Changing an antibody Fv against the Rv0890c helix-turn-helix domain

The target was the LuxR-type helix-turn-helix domain of Rv0890c, a putative transcriptional regulator from Mycobacterium tuberculosis.

Target sequence: PARGWGSLTPTERDVVRLVSEGLSNKDIAKRLFVSPRTVQTHLTHVYAKLGLPSRVQLVDEAARRG

Starting heavy and light chains, each numbered sequentially: VH: EVQLVESGGGLVKPGGSLKLSCAASGFTFSSYTMSWVRQTPEKRLEWVATIFPDSGYTYYPDSVKGRFTISRDNAKNSLYLQMSSLRSEDTAMYYCARGPQSDSAYLSFQYWGQGTSVTVSS VL: EIVLTQSPALMAASPGEKVTITCSVSLSVFSRSVFWYQQKSETSPKPWIYGASNLASGVPVRFSGSGSGTSYSLTISSMEAEDAATYYCQQSMGGTITFGGGTKLEIK

Folding the sequences together gives this model.
Amino acid sequence: PARGWGSLTPTERDVVRLVSEGLSNKDIAKRLFVSPRTVQTHLTHVYAKLGLPSRVQLVDEAARRG
Amino acid sequence: EVQLVESGGGLVKPGGSLKLSCAASGFTFSSYTMSWVRQTPEKRLEWVATIFPDSGYTYYPDSVKGRFTISRDNAKNSLYLQMSSLRSEDTAMYYCARGPQSDSAYLSFQYWGQGTSVTVSS
Amino acid sequence: EIVLTQSPALMAASPGEKVTITCSVSLSVFSRSVFWYQQKSETSPKPWIYGASNLASGVPVRFSGSGSGTSYSLTISSMEAEDAATYYCQQSMGGTITFGGGTKLEIK
Repeated sequence: PARGWGSLTPTERDVVRLVSEGLSNKDIAKRLFVSPRTVQTHLTHVYAKLGLPSRVQLVDEAARRG
Repeated sequence: EVQLVESGGGLVKPGGSLKLSCAASGFTFSSYTMSWVRQTPEKRLEWVATIFPDSGYTYYPDSVKGRFTISRDNAKNSLYLQMSSLRSEDTAMYYCARGPQSDSAYLSFQYWGQGTSVTVSS
Repeated sequence: EIVLTQSPALMAASPGEKVTITCSVSLSVFSRSVFWYQQKSETSPKPWIYGASNLASGVPVRFSGSGSGTSYSLTISSMEAEDAATYYCQQSMGGTITFGGGTKLEIK
């Protein structure tokens, strides 16, 4: 699918999981072995796919689904 | 055809310095994560340093942090490793390795050069 | 630091035998962060398996990889002479890259 939770790539799902665990972009980058800029790019794609405006809403939405 | 050719290895005394180079060809160098990986005389593989194409962001293991500096010159398709405060434990074959493009998670080493030998001995 | 322990360190197999090499990881990692390399004498390592279970280009289908969490394996369904090599596992999670100590596989 082009949008929604089912449209997330495996890396995007990993990023969402780590955001939900409270990690910063720098910590996520270290965990996934990418640059912090790359983490932000993945998050921007996640926000667009899930129709969410920011990190706070992503954390709230992930917890609600949880 | 992807080619990675390392140079600059040699014999050096403990405490000394050495700069390794890697000449890259056959791909768009500026698009790829680049790394140094070494193989000890005991055949253990050890990651040494990684540099990302975006802004030159870098990662190092604790064992070399502060002593080694990875750098790249995208205009010259070249990767470098400046080593200082060398120890006998740094004796190894040093490989230049190409990783994935910058947006791929989980670093792997998809192409390896033939290596350049560094011996640190009194 | 995440430690990878390979077992066995050395083994031999006859043509046609099934071979299994294991890689134990000191902390749970995502399987997508696990890789295997083949190295023959006097050459640099070659990518062999990526993301724990996907064969790199050109790798014969008799090879497979599996595992999750703290336990991963590389299997050769039917040993061939050309498979004699040293195999290394690697993980790339947690801000570090570490390799297993290697398994030297010889042909009988």

All structures here were modeled, and every effect on binding is a computed estimate that has not been tested by experiment.

The first variant, heavy D54T/S102E, scored below the starting sequence. Heavy Asp54, in CDR-H2, had made a hydrogen bond to Ser35 in a target loop, whereas threonine only grazed the target's Arg37. In CDR-H3, a backbone hydrogen bond between heavy Ser102 and target Thr38 gave way to a bond from the new glutamate to Ser35. Heavy Tyr59 also lost its bond to the backbone of target Lys30. Ser35 had found a new partner, but that apparently did not make up for the losses.

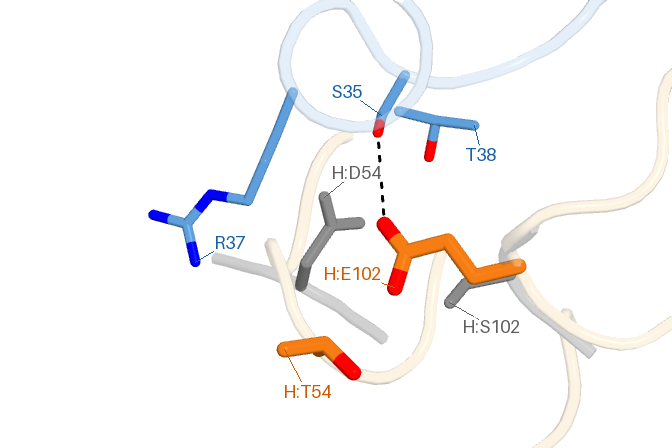
Heavy D54T/S102E near target Ser35, Arg37 and Thr38, with old side chains in gray, new ones in orange and target residues in blue. These views use one predicted model apiece and draw its polar contacts as dashes; some don't hold up in repeat predictions, and the text doesn't count them.

Heavy D54Y with light M93E scored far below the parent sequence, which was still the starting design. The model could not place this variant reliably, so there were no new contacts to read. A bulky ring had replaced the aspartate bonded to target Ser35, and a carboxylate had replaced light Met93, which lay against target Arg31 from CDR-L3. Glutamate might seem a natural partner for arginine, but it offers less nonpolar surface than methionine. Either change could have been responsible.

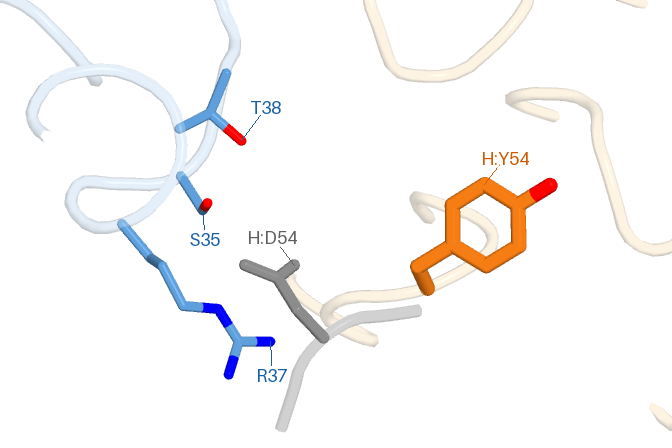
Heavy D54Y beside target Ser35, Arg37 and Thr38.

With heavy F52L/D54E, the variant scored about level with the parent sequence, which was kept. Heavy Phe52 had rested on target Phe33 and Val34, and leucine shifted along that loop to Val34 and Ser35. Heavy Glu54 found no lasting partner. Hydrogen bonds also disappeared between heavy Tyr59 and the backbone of target Ala29 and Lys30, and between heavy Ser102 and target Thr38. The contacts did not explain why so much loss cost so little, but the bond from heavy Asp54 seemed dispensable in this combination.

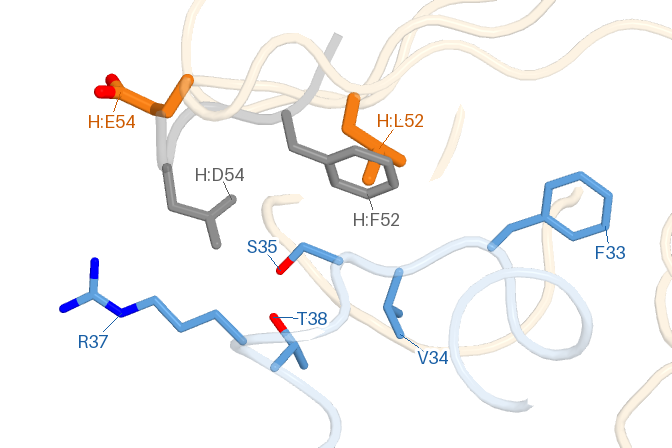
Heavy F52L/D54E with target Phe33, Val34, Ser35, Arg37 and Thr38.

Heavy D54P/Y106L scored far below the parent sequence and gave no dependable model of the complex. Heavy Tyr106 had done three jobs from CDR-H3: it hydrogen bonded to target Asp14, packed against target Leu32, and shared a backbone hydrogen bond with that same leucine. A leucine at heavy 106 lacks both the hydroxyl and the flat ring. Proline at heavy 54, meanwhile, removed the side chain that bonded to target Ser35 and may have distorted CDR-H2.

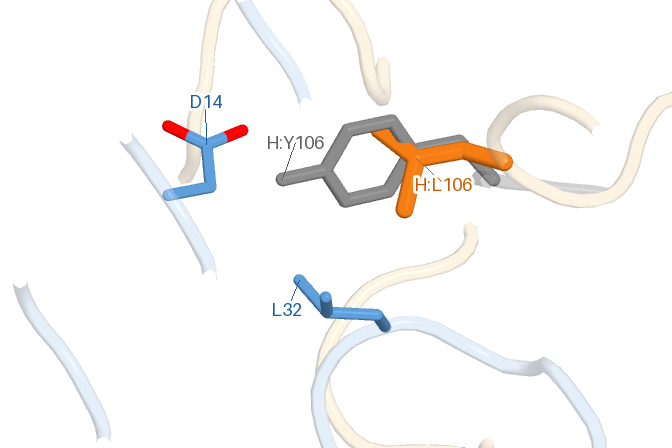
Heavy Y106L, laid onto the earlier design's pose, with target Asp14 and Leu32.

Next came heavy D103N with light S92W, which scored far below the parent sequence. No trustworthy binding position emerged. Heavy Asp103 had used its backbone to bond to target His42, something asparagine could in principle also do. Light Ser92 had only brushed target Arg31, Leu32 and Phe33. Tryptophan may have been too large for a spot so close to three target residues, although its effect was not separated from that of the asparagine.

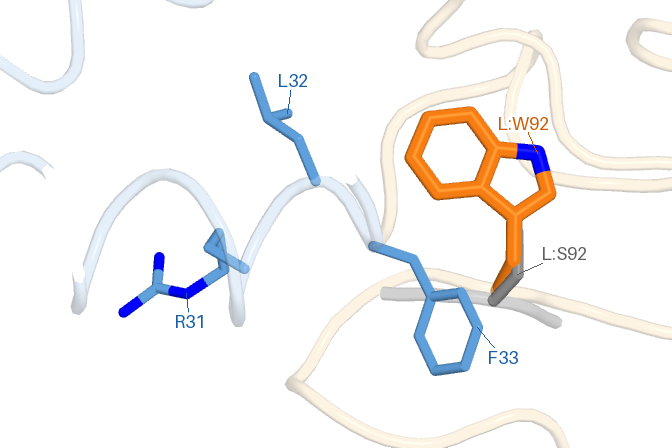
Light S92W next to target Arg31, Leu32 and Phe33.

The variant heavy F52A/Y57K also scored far below the parent sequence, with its placement left uncertain. It removed two CDR-H2 rings at once: heavy Phe52 had covered target Phe33 and Val34, and heavy Tyr57 had continued the cover over Ser35 and Pro36. Alanine has little reach, and lysine brings a flexible, positive side chain to a region already rich in lysine and arginine. Losing the broad surface over this loop was a plausible cause.

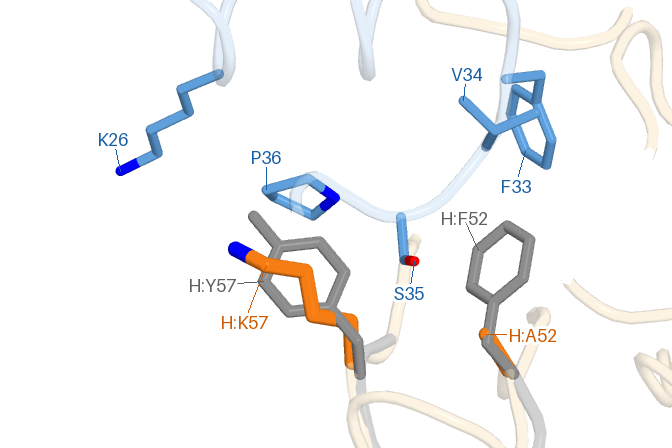
Heavy F52A/Y57K, laid onto the earlier design's pose, with target Lys26 and Phe33 through Pro36.

Combining heavy Y59M with light R32M gave a variant that scored far below the parent sequence and could not be positioned with confidence. Heavy Tyr59 had bonded to the target backbone at Ala29, Lys30 and Val34 while lying against Lys30 and Phe33. Light Arg32, in CDR-L1, had packed against target Pro10, hydrogen bonded to Thr11 and formed a salt bridge with Asp14. Methionine can pack, but it replaces neither a hydroxyl nor a positive charge, so two polar anchors were probably lost together.

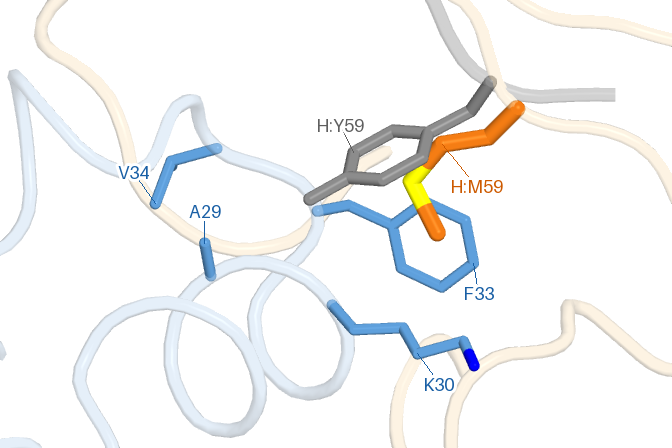
Heavy Y59M with target Ala29, Lys30, Phe33 and Val34.

Far below the parent sequence was also where heavy F52Y/Y59E scored, again without a reliable complex. The first change added a hydroxyl to the ring on target Phe33 and Val34. The second exchanged heavy Tyr59 for glutamate, which has no ring to pack and cannot donate a hydrogen bond to a backbone carbonyl when charged. Both replacements of Tyr59 had now accompanied large drops, suggesting that it mattered, though neither was tested alone.

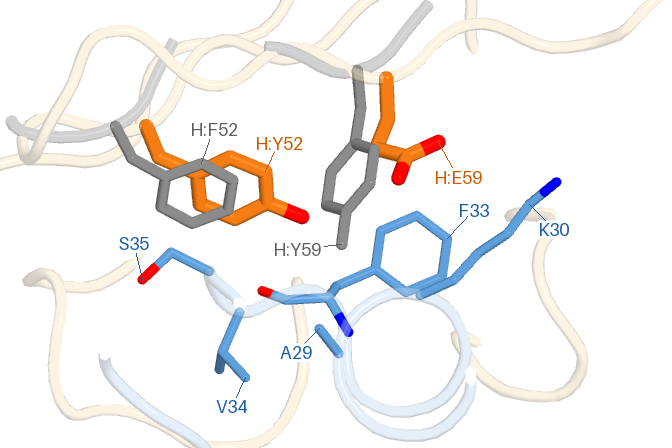
Heavy F52Y/Y59E with target Ala29, Lys30, Phe33, Val34 and Ser35.

Light F30G/G95L scored far below the parent sequence, and the model settled on no convincing arrangement. Light Phe30 had lain across Asp14 and Arg17 on a target helix, and glycine left no side chain to do that. Light Gly95 had made a backbone-to-backbone hydrogen bond with target Lys30. Glycine permits close approaches and unusual backbone angles, so leucine may have crowded or reshaped this part of CDR-L3.

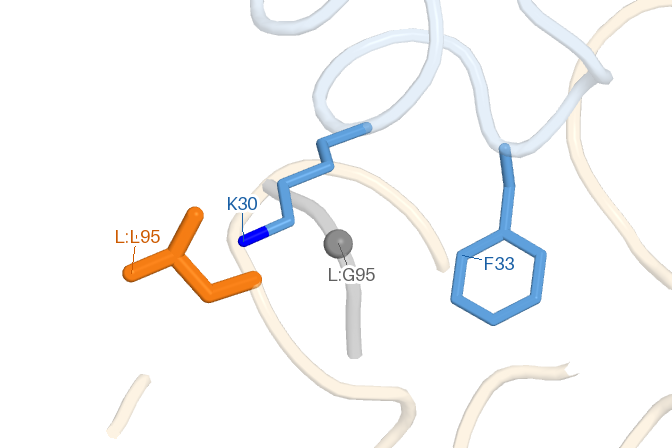
Light G95L near target Lys30 and Phe33.

Heavy S102R with light I97V scored much the same as the parent sequence, which again stayed in place. The backbone bond from heavy 102 to target Thr38 was gone, and the new arginine sat near the like charge of target Arg37. Light Val97, one carbon smaller than isoleucine, still packed against target Phe33. The lost bond and the potential repulsion had little net effect, for reasons the contacts did not reveal.

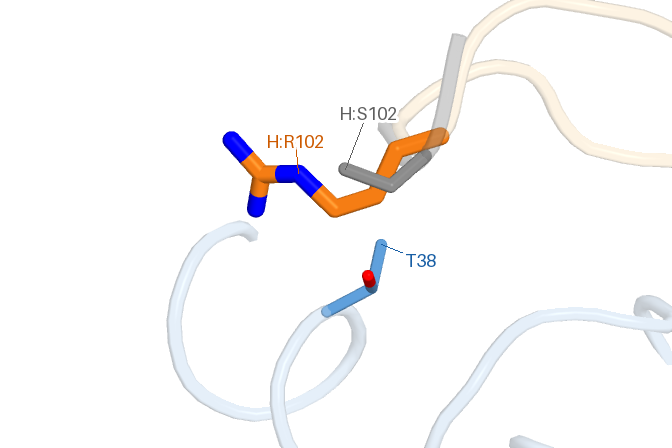
Heavy S102R beside target Thr38.

The pair heavy Y57R/D103P scored far below the parent sequence and yielded no credible placement. Arginine replaced the ring on target Ser35 and Pro36, putting a positive charge at heavy 57 as lysine had done earlier. Proline restricts the backbone and has no amide hydrogen, which may have disrupted the backbone bond between heavy 103 and target His42.

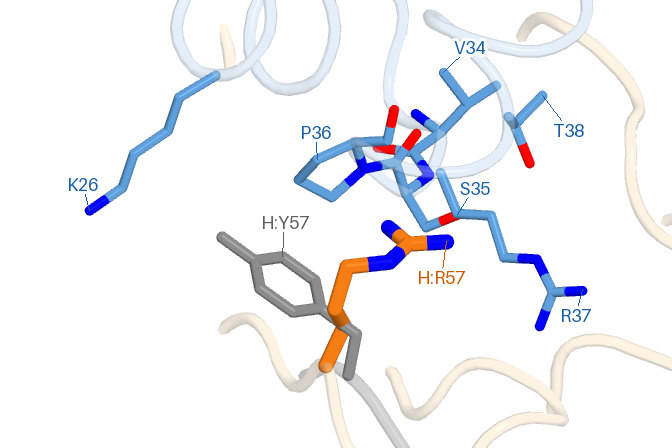
Heavy Y57R, laid onto the earlier design's pose, with target Lys26 and Val34 through Thr38.

When heavy D103Q was paired with light M93I, the variant scored below the parent sequence. Heavy Gln103 kept the backbone bond to target His42, and light Ile93 still lay against target Arg31. The contacts therefore did not account for the drop. Branched isoleucine may have fitted the arginine less closely than flexible methionine, but the glutamine could equally have been the cause.

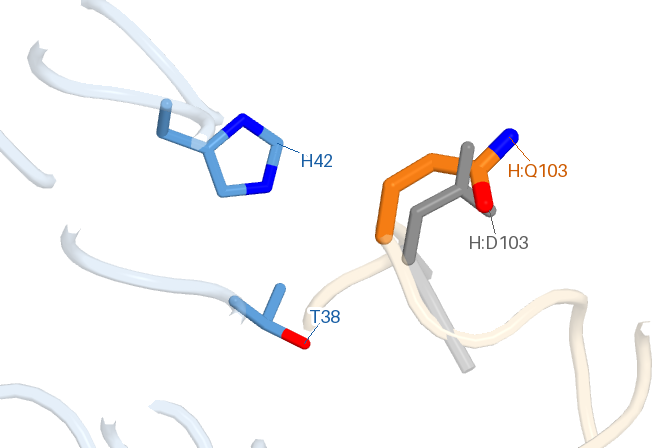
Heavy D103Q with target Thr38 and His42.

Heavy Y106F with light G94Y scored above the parent sequence. Heavy Phe106 gave up the hydrogen bond to target Asp14 but retained both the packing and the backbone bond with Leu32. Light Gly94 had bonded to the backbone of target Arg31; tyrosine bonded to the backbone of Lys30 instead and added packing against Arg31. Light Arg32 also traded its bond with target Thr11 for one to the backbone of Pro10. An aromatic ring suits the long side chain of arginine, so the added packing was a plausible source of the gain, though neither change was isolated. Both were carried forward as the new parent sequence.

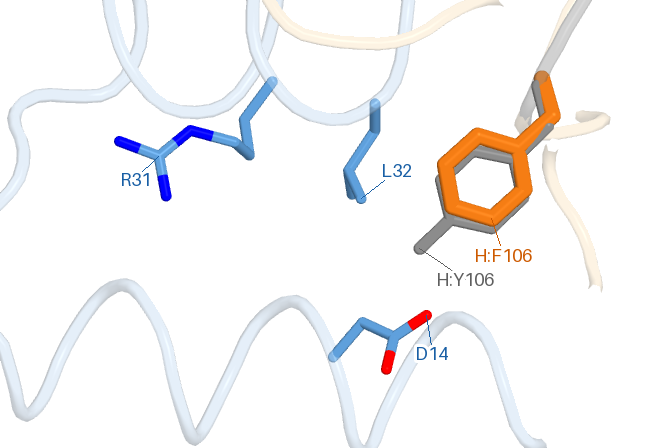
Heavy Y106F with target Asp14, Arg31 and Leu32.

On that background, light Y94Q/I97M scored far below the parent sequence. Light Gln94 still packed against target Arg31 and made backbone bonds with both Lys30 and Arg31, while light Met97 remained against target Phe33. The list of contacts offered no explanation for so large a fall. Perhaps two flexible side chains fitted less snugly than the ring and the branched residue they replaced.

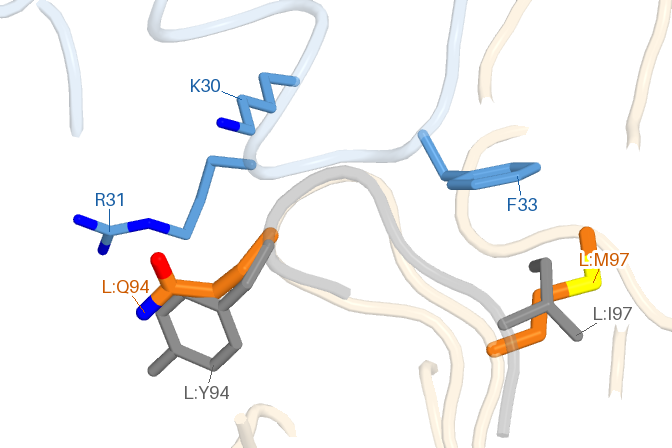
Light Y94Q/I97M with target Lys30, Arg31 and Phe33.

Heavy S55D/D103L scored above the parent sequence, and both changes were kept. Heavy Ser55 had been at the fringe of target Ser35 and Arg37, whereas aspartate packed against Arg37. Their opposite charges may have helped, although no salt bridge was seen. Heavy Leu103 preserved the backbone bond to target His42 and added packing against Thr41 and His42. This helical surface seemed to welcome a nonpolar side chain, but the gain belonged to the pair.

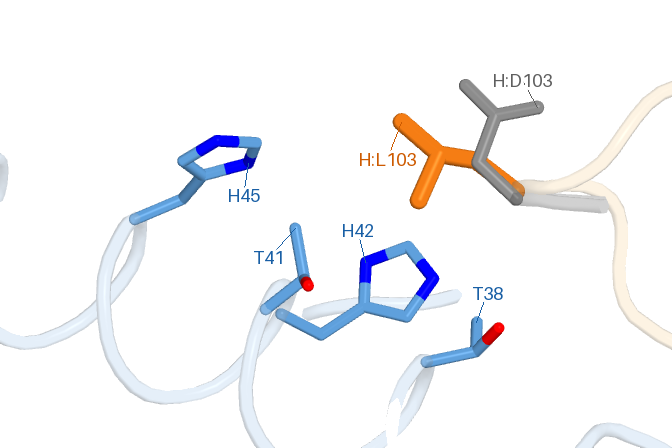
Heavy D103L with target Thr38, Thr41, His42 and His45.

That variant was the best overall, carrying heavy S55D/D103L/Y106F and light G94Y. It scored far above the starting sequence, and its predicted interface was of moderate confidence.

Final sequences: VH: EVQLVESGGGLVKPGGSLKLSCAASGFTFSSYTMSWVRQTPEKRLEWVATIFPDDGYTYYPDSVKGRFTISRDNAKNSLYLQMSSLRSEDTAMYYCARGPQSLSAFLSFQYWGQGTSVTVSS VL: EIVLTQSPALMAASPGEKVTITCSVSLSVFSRSVFWYQQKSETSPKPWIYGASNLASGVPVRFSGSGSGTSYSLTISSMEAEDAATYYCQQSMYGTITFGGGTKLEIK

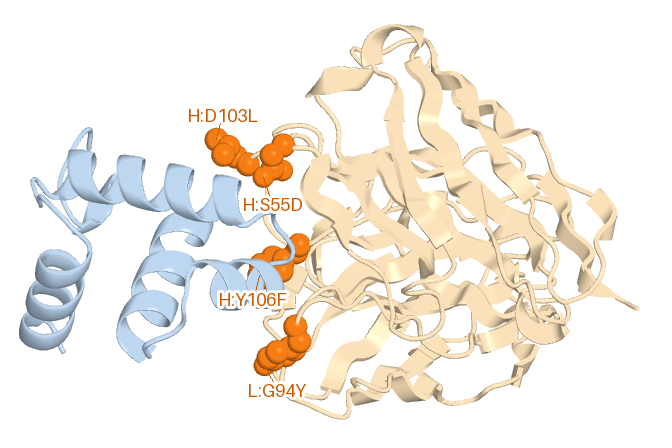
The whole final complex, with the target in pale blue, the binder in pale orange and side chains that differ from the start as orange spheres.

For this target, the predictions favored a hydrophobic and aromatic cradle around the loop from Phe33 to Ser35. Heavy Trp47, Thr50, Phe52, Tyr59 and Leu107 and light Ile97 surrounded target Phe33, while heavy Tyr57 covered Ser35 and Pro36. The best design retained two polar anchors, heavy Tyr59 on the target backbone and light Arg32 on target Asp14, along with light Phe30 across that helix and backbone bonds from CDR-H3 and CDR-L3. The predicted gains came in pairs: phenylalanine at heavy 106 on target Leu32 with tyrosine at light 94 on Arg31, and aspartate at heavy 55 on Arg37 with leucine at heavy 103 on Thr41 and His42.

The predictions argued against stripping the rings from heavy 57 and 59 or light 30 and 94, removing the charge at light 32, putting proline at heavy 54 or 103, and adding bulk at light 92 or 95. Since every change came with a partner, each warning remained an inference. What the models favored overall was added side-chain packing around an intact central cradle, even at the price of a hydrogen bond or two.